The target is D-ribose pyranase: MLKTGILNPQILSLLSRVRHTNTIVIADRGFPFWSMIETIDISLIDDMPKVLDVLRAIREQSIFGKAWMAQEFLENNSQTIVDSFATAFERISLAHEPHEQFKKRVPHAIGLIRTGETIQYANIILESA

The starting nanobody, numbered sequentially rather than by an antibody scheme: QVQLQESGGGLVQPGGSLRLSCAASGFIFRGYTMSWVRQAPGEGREWVSGINLSGSRTDYADSVKGRFTIARDNVKNTLYLLMDSLKSDDTAVYYCAKDLWTTISGNLEDIDSWGQGTQVTVSS

All structures and binding effects here come from computation, not measurement.

## Mutant 1

Is the binder mutation Ser54 to Tyr enhancing, neutral or detrimental for affinity?

It is predicted to be detrimental, so the starting design remains the template. In CDR2, Ser54 lies against target Gln79 and hydrogen-bonds to Asp83 on the same helix. The mutant cannot be placed reliably, but a large ring may not fit where the small hydroxyl sits.

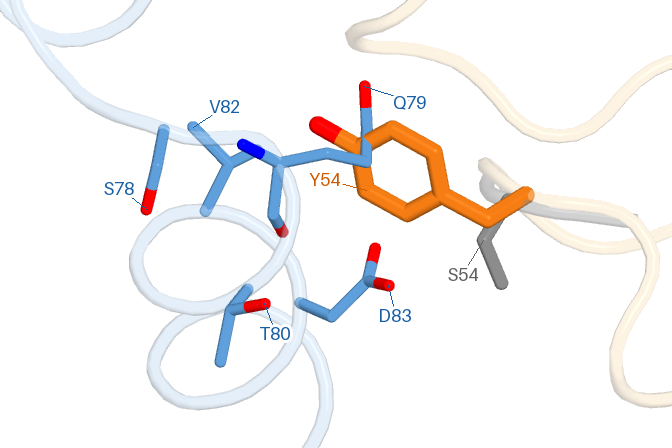
Ser54 to Tyr, overlaid on the template's pose near Gln79 and Asp83, with the old side chain gray, the new one orange and target residues blue. These views use one predicted model apiece and draw its polar contacts as dashes; the text goes by what most predictions agree on, which may be fewer bonds.

## Mutant 2

How does Leu100 to Trp affect the binder's affinity?

Predicted affinity decreases, and leucine stays. Leu100, in CDR3, rests on Ser93 in a target strand. Tryptophan yields no dependable binding geometry, perhaps because its fused rings are awkward to accommodate there.

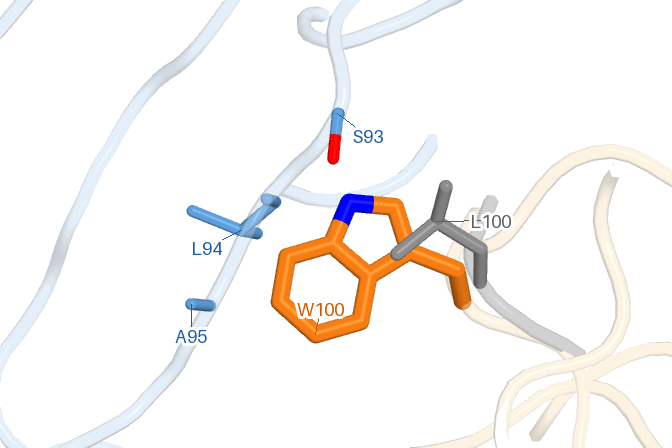
Leu100 to Trp, overlaid on the template's pose beside target Ser93, Leu94 and Ala95.

## Mutant 3

Which binds more strongly, the template or a mutant with Arg30 to Phe, Tyr32 to Ile and Thr103 to Asn?

The mutant is predicted to be far stronger and becomes the template. In CDR1, Arg30 hydrogen-bonds to the target backbone at Leu74 and Asn77, whereas Phe30 packs against Ser78, Gln79 and Val82, plausibly burying nonpolar surface. Binder position 32 trades a glancing contact with target His96 for one with Leu74. In CDR3, Thr103 only skims the target, while Asn103 hydrogen-bonds to its Arg91 backbone.

The binder also shifts. Its Trp101 gains target Lys66 and Trp68 but leaves Arg91, and its Leu100 reaches Ala95. Binder Ile28 loses target Gln71, and Ser54 loses its bond to Asp83. No single mutation can take the credit from this comparison.

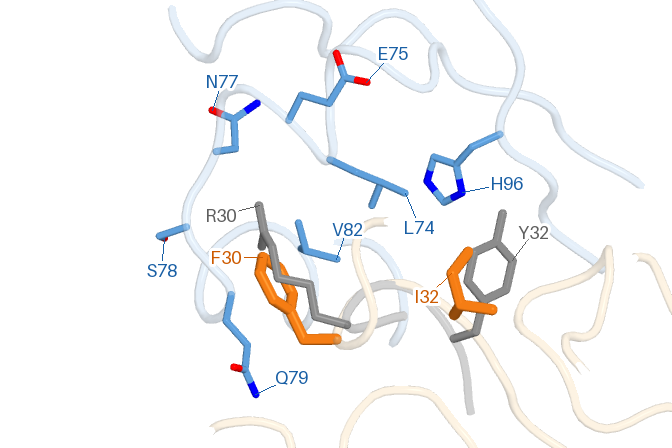
Arg30 to Phe and Tyr32 to Ile, near target Leu74, Gln79, Val82 and His96.

## Mutant 4

What is the call on Thr102 to Lys: keep, cut or indifferent?

Cut; modelled binding worsens greatly. Thr102, in CDR3, packs against target Leu94 and hydrogen-bonds to that residue's backbone through both its own backbone and its hydroxyl. Long, charged lysine probably cannot reproduce this close grip on the strand, and no reliable pose emerges.

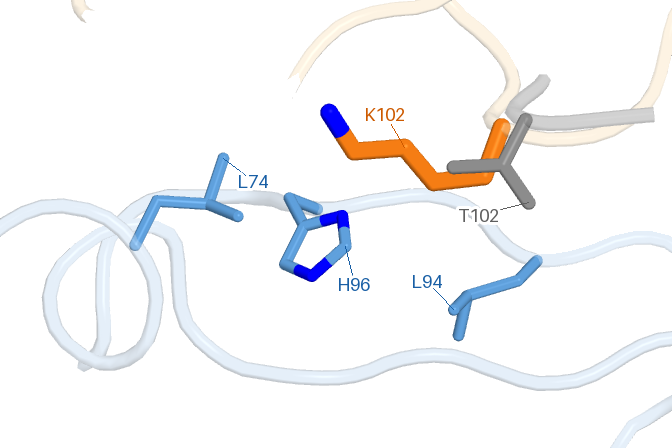
Thr102 to Lys, with target Leu74, Leu94 and His96.

## Mutant 5

Taken together, are Leu53 to Phe, Ser54 to Asn and Trp101 to Leu enhancing, neutral or detrimental?

They are strongly detrimental in the prediction and are dropped. In the template, Leu53 contacts target Ala86 and Ser54 grazes Asp83, while CDR3's Trp101 spreads across target Lys66, Trp68 and Ser93 through Ala95. Leucine would probably cover less of that surface, but the mutant's placement is uncertain and any of the three could contribute.

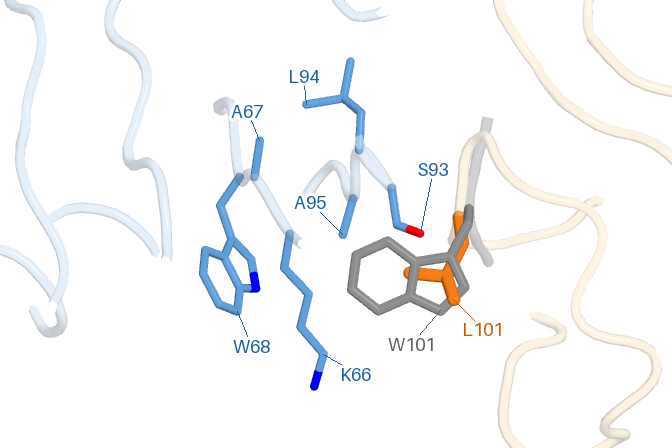
Trp101 to Leu, with target Lys66, Trp68 and Ser93 through Ala95.

## Mutant 6

What happens to affinity with Ile28 to Asn, Ile32 to His and Trp101 to Pro?

Computed affinity falls sharply, and the template stands. In CDR1, Ile28 leans on target Leu74 and Glu75, and Ile32 brushes Leu74. Both become more polar, while proline removes the broad Trp101 ring and constrains CDR3. With no trustworthy structure, these remain possible causes only.

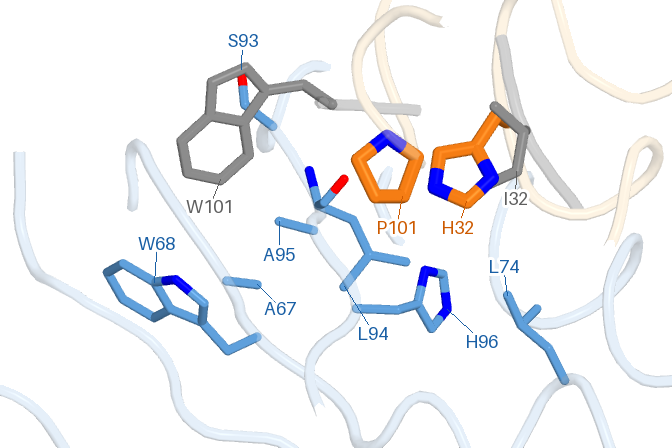
Trp101 to Pro and Ile32 to His, overlaid on the template's pose near target Trp68, Leu74 and Ala95.

## Mutant 7

How does Thr102 to Phe rank against the template?

The template is expected to bind far more strongly and is retained. Phenylalanine lacks the hydroxyl that bonds to the backbone of target Leu94, and the mutant finds no convincing fit. Hydrophobic bulk seems no better a substitute than lysine's charge.

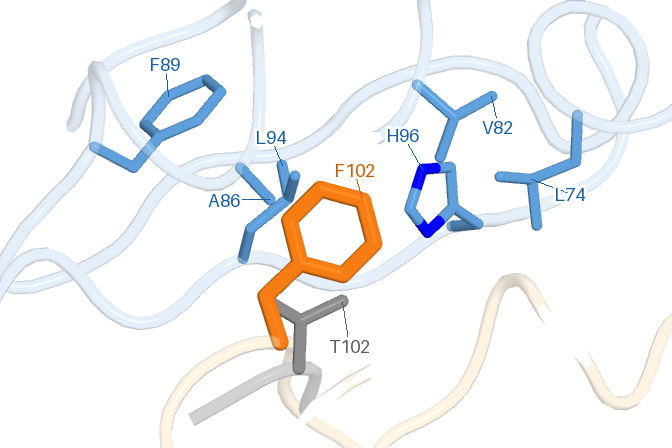
Thr102 to Phe, among target Val82, Ala86, Phe89 and Leu94.

## Mutant 8

Keep, cut or indifferent: Phe30 to Ser, Gly31 to Trp and Leu100 to Trp?

Cut; predicted binding is much worse. Serine gives up the ring lying on target Ser78, Gln79 and Val82. Tryptophans replace binder Gly31, just within reach of target Leu74, Val82 and His96, and binder Leu100, which sits on Ala95. Lost packing and crowding are both plausible, though the new contacts cannot be established.

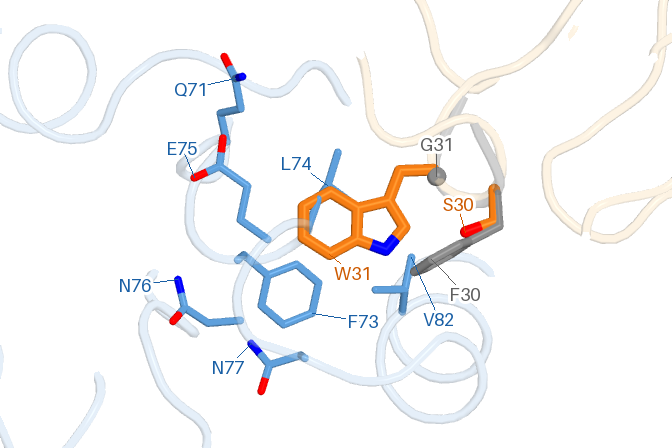
Phe30 to Ser and Gly31 to Trp, overlaid on the template's pose near target Leu74, Asn77 and Val82.

## Mutant 9

How should Leu100 to Tyr be classified: enhancing, neutral or detrimental?

It is enhancing in the model and joins the template. Tyrosine preserves leucine's packing on target Ala95 and adds hydrogen bonds to Trp68 and Glu97. A single ring with a polar tip may suit this partly polar surface; the larger tryptophan fares worse than leucine, albeit in the starting design.

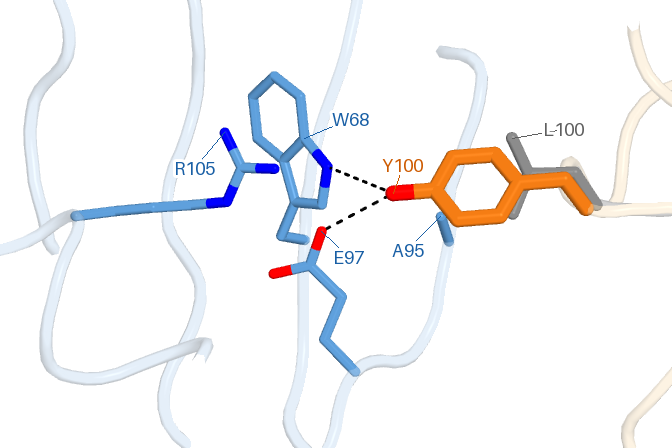
Leu100 to Tyr, with target Trp68, Ala95, Glu97 and Arg105.

## Mutant 10

What do Ile32 to Phe, Thr102 to Tyr and Asn103 to His do to affinity?

Expected affinity drops steeply, so none is adopted. In the current template, Ile32 grazes target Leu74, Thr102 grips Leu94, and Asn103 now packs against and hydrogen-bonds to Ser93. The mutant has no well-defined pose. Losing Thr102 is a likely cause, given the single mutations there, but it is not isolated here.

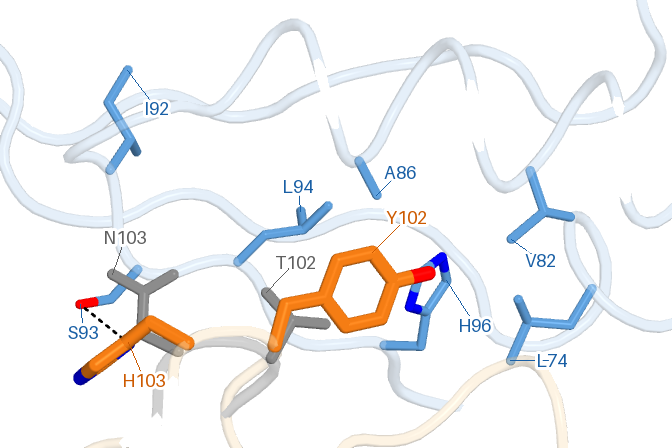
Thr102 to Tyr and Asn103 to His, near target Ile92, Ser93 and Leu94.

## Mutant 11

Which is the stronger binder, the template or a mutant with Phe30 to Arg, Tyr100 to Lys and Asn103 to Ile?

The template is, by a wide predicted margin, and it stays. Arg30 hydrogen-bonds to target Leu74, Asn77 and Gln79 but lacks phenylalanine's packing on Ser78 and Val82. Lys100 loses tyrosine's bonds to target Trp68 and Glu97 and scarcely reaches Leu94 and Ala95. Ile103 still contacts target Ser93, without the hydrogen bond. The new polar contacts apparently fail to repay these losses.

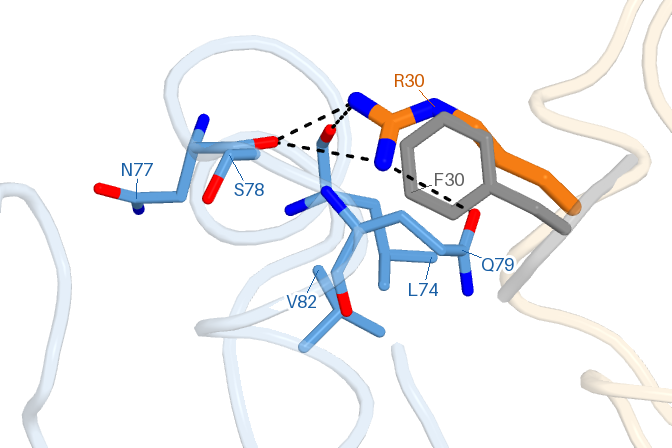
Phe30 to Arg, with target Leu74, Asn77, Gln79 and Val82.

## Mutant 12

What is the call on Phe30 to Arg, Tyr100 to Lys and Asn103 to Thr?

Cut; computed binding is far weaker. Arg30 leaves phenylalanine's patch for target Leu74, while Lys100 and Thr103 replace hydrogen bonds with marginal contacts. The binder shifts: its Ile28 moves from target Leu74 and Glu75 to Gln71 and His96, its Ser54 meets Gln79, and its Trp101 loses Lys66. Restoring the starting residues at 30 and 103 may help undo the earlier repositioning.

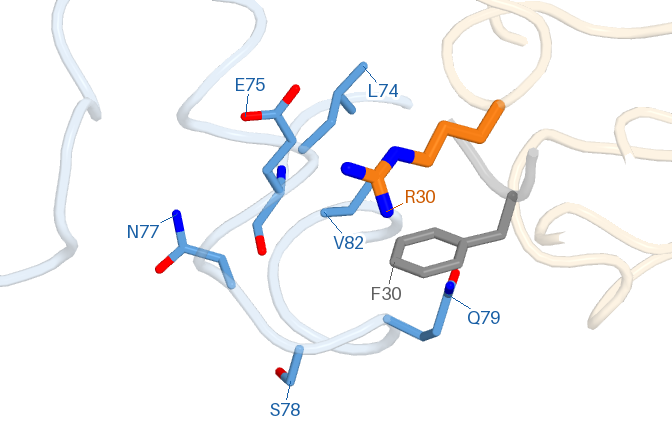
Phe30 to Arg, with target Leu74, Glu75, Ser78 and Val82.

## Mutant 13

Is the combination of Ile28 to Trp, Phe30 to Tyr and Thr102 to Met enhancing, neutral or detrimental?

It is predicted to be severely detrimental and is discarded. The mutations enlarge the side chain against target Leu74 and Glu75, add a hydroxyl to the ring beside Val82, and remove the hydroxyl bonded to Leu94. That last change echoes earlier losses, but the pose is unresolved and the effects cannot be separated.

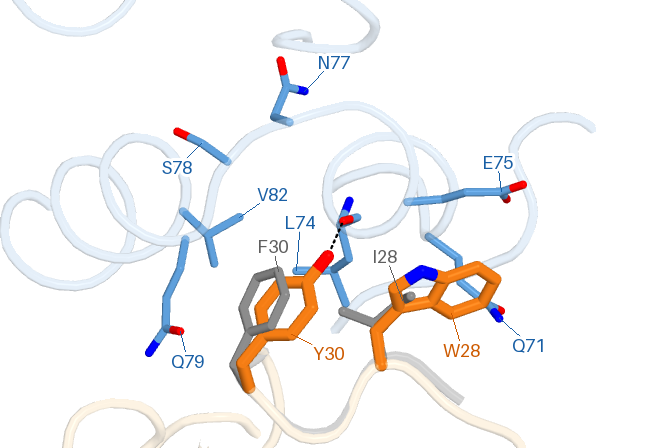
Phe30 to Tyr and Ile28 to Trp, near target Leu74, Glu75, Gln79 and Val82.

## Mutant 14

How does affinity respond to Ile28 to Asp, Ile32 to Leu and Thr102 to Ile?

Modelled affinity decreases greatly, leaving the template unchanged. Asp28 might be repelled by target Glu75, and Leu32 alters a side chain that hardly meets Leu74. Ile102 keeps threonine's branching but has no hydroxyl for the target's Leu94 backbone. These are inferences, since the mutant cannot be positioned with confidence.

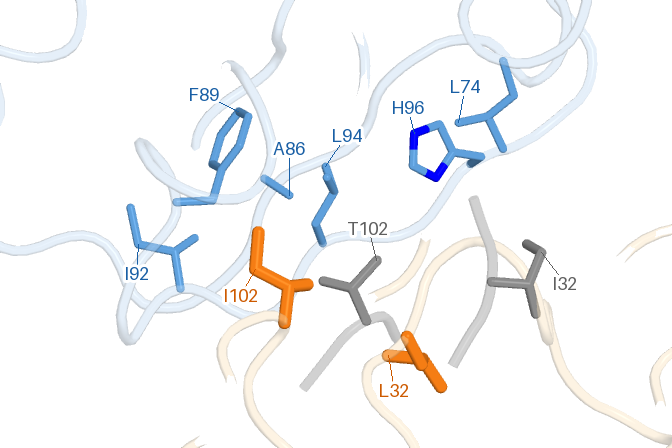
Thr102 to Ile and Ile32 to Leu, near target Leu74, Leu94 and His96.

## Mutant 15

Does Leu53 to Phe rank above, below or level with the template?

It ranks far below in predicted binding, so leucine stays. Phe53 keeps the contact with target Ala86 and adds Asp83, while binder Phe30 loses target Ser78. These modest changes do not explain so large a drop.

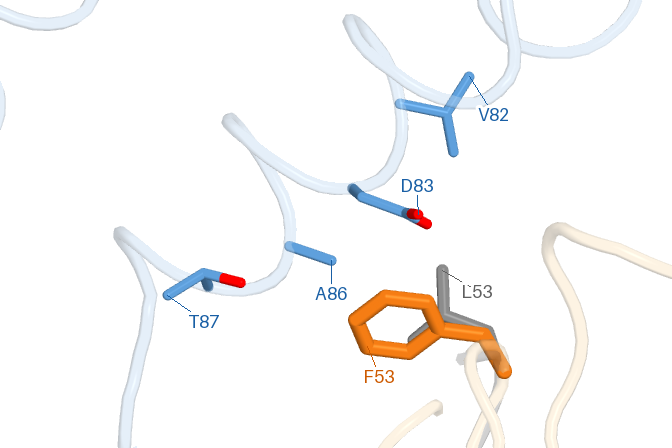
Leu53 to Phe, with target Val82, Asp83, Ala86 and Thr87.

## Mutant 16

Keep, cut or indifferent: Ile32 to Tyr?

Keep; predicted binding improves, and this mutant becomes the template. Where isoleucine only brushes target Leu74, the longer tyrosine packs against it, which seems to outweigh binder Leu53 losing target Ala86. This restores the starting residue, suggesting that mutant 3 gains despite its change at position 32.

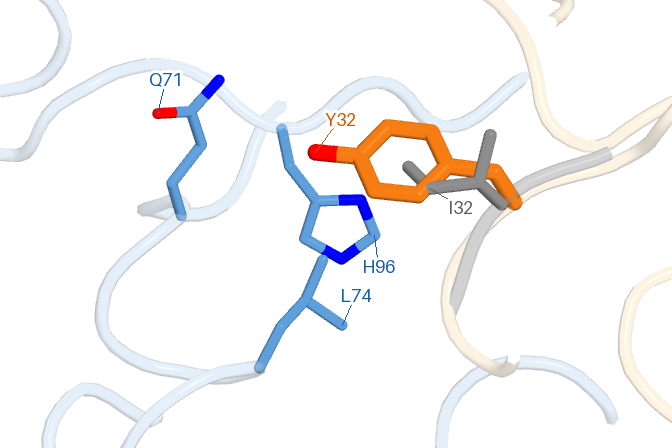
Ile32 to Tyr, with target Gln71, Leu74 and His96.

## Mutant 17

Is Asn103 to Ser enhancing, neutral or detrimental?

It is computed to be neutral, and the template keeps asparagine. Both residues touch and hydrogen-bond to target Ser93, so either small polar side chain appears sufficient.

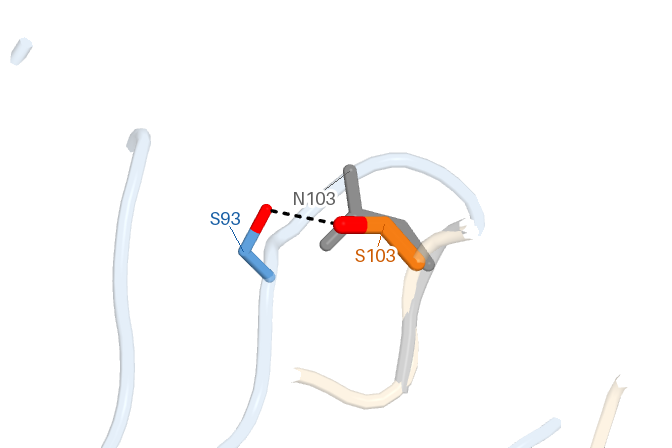
Asn103 to Ser, beside target Ser93.

## Mutant 18

What effect does Phe30 to Arg alone have on affinity?

Predicted affinity falls sharply, so phenylalanine stays. Arginine hydrogen-bonds to target Gln79 and the backbones of Leu74 and Asn77, but gives up packing on Ser78 and Val82. Elsewhere, binder Leu53 regains target Ala86, while binder Asn103 loses Ser93. The ring's packing, and perhaps the CDR3 placement it permits, seems worth more than extra hydrogen bonds that must compete with water.

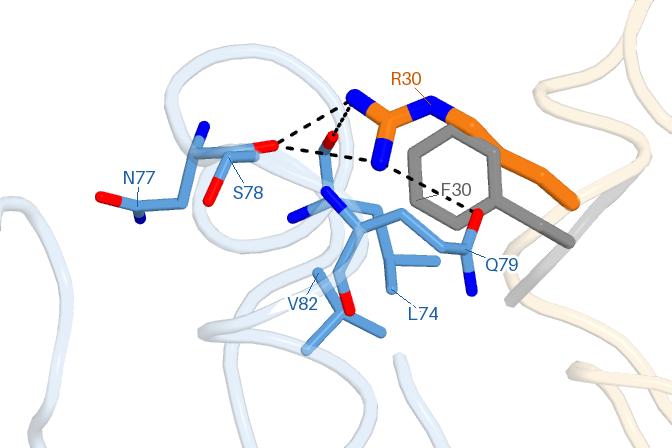
Phe30 to Arg, with target Leu74, Asn77, Ser78, Gln79 and Val82.

## What the predictions favor

The best design overall is mutant 16: QVQLQESGGGLVQPGGSLRLSCAASGFIFFGYTMSWVRQAPGEGREWVSGINLSGSRTDYADSVKGRFTIARDNVKNTLYLLMDSLKSDDTAVYYCAKDYWTNISGNLEDIDSWGQGTQVTVSS

It differs from the start by Arg30 to Phe, Leu100 to Tyr and Thr103 to Asn. It is predicted to bind far better, with moderate confidence in the modelled interface.

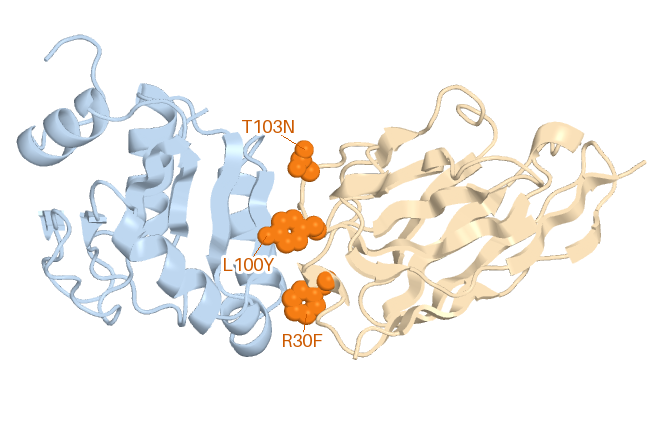
The final complex, with the target pale blue, the binder pale orange and side chains that differ from the start as orange spheres.

In CDR1, the predictions favor nonpolar and aromatic packing: Phe30 on target Ser78, Gln79 and Val82, Tyr32 on Leu74, and Ile28 on Leu74 and Glu75, although Ile28 is never tested alone.

Along the target's strands, they favor a broad Trp101 across Lys66, Trp68 and Ser93 through Ala95, Thr102 bonded to the Leu94 backbone, and Asn or Ser at binder position 103 beside Ser93. Tyrosine is preferred at binder position 100, on target Ala95, though its hydrogen bonds do not appear in the final model.

The clearest things to avoid in the binder are arginine at 30, phenylalanine at 53 and replacing Thr102, since every mutant lacking it fares far worse. Tyrosine at 54 and tryptophan at 100 are also disfavored, while the case against replacing Trp101 rests on combined mutations.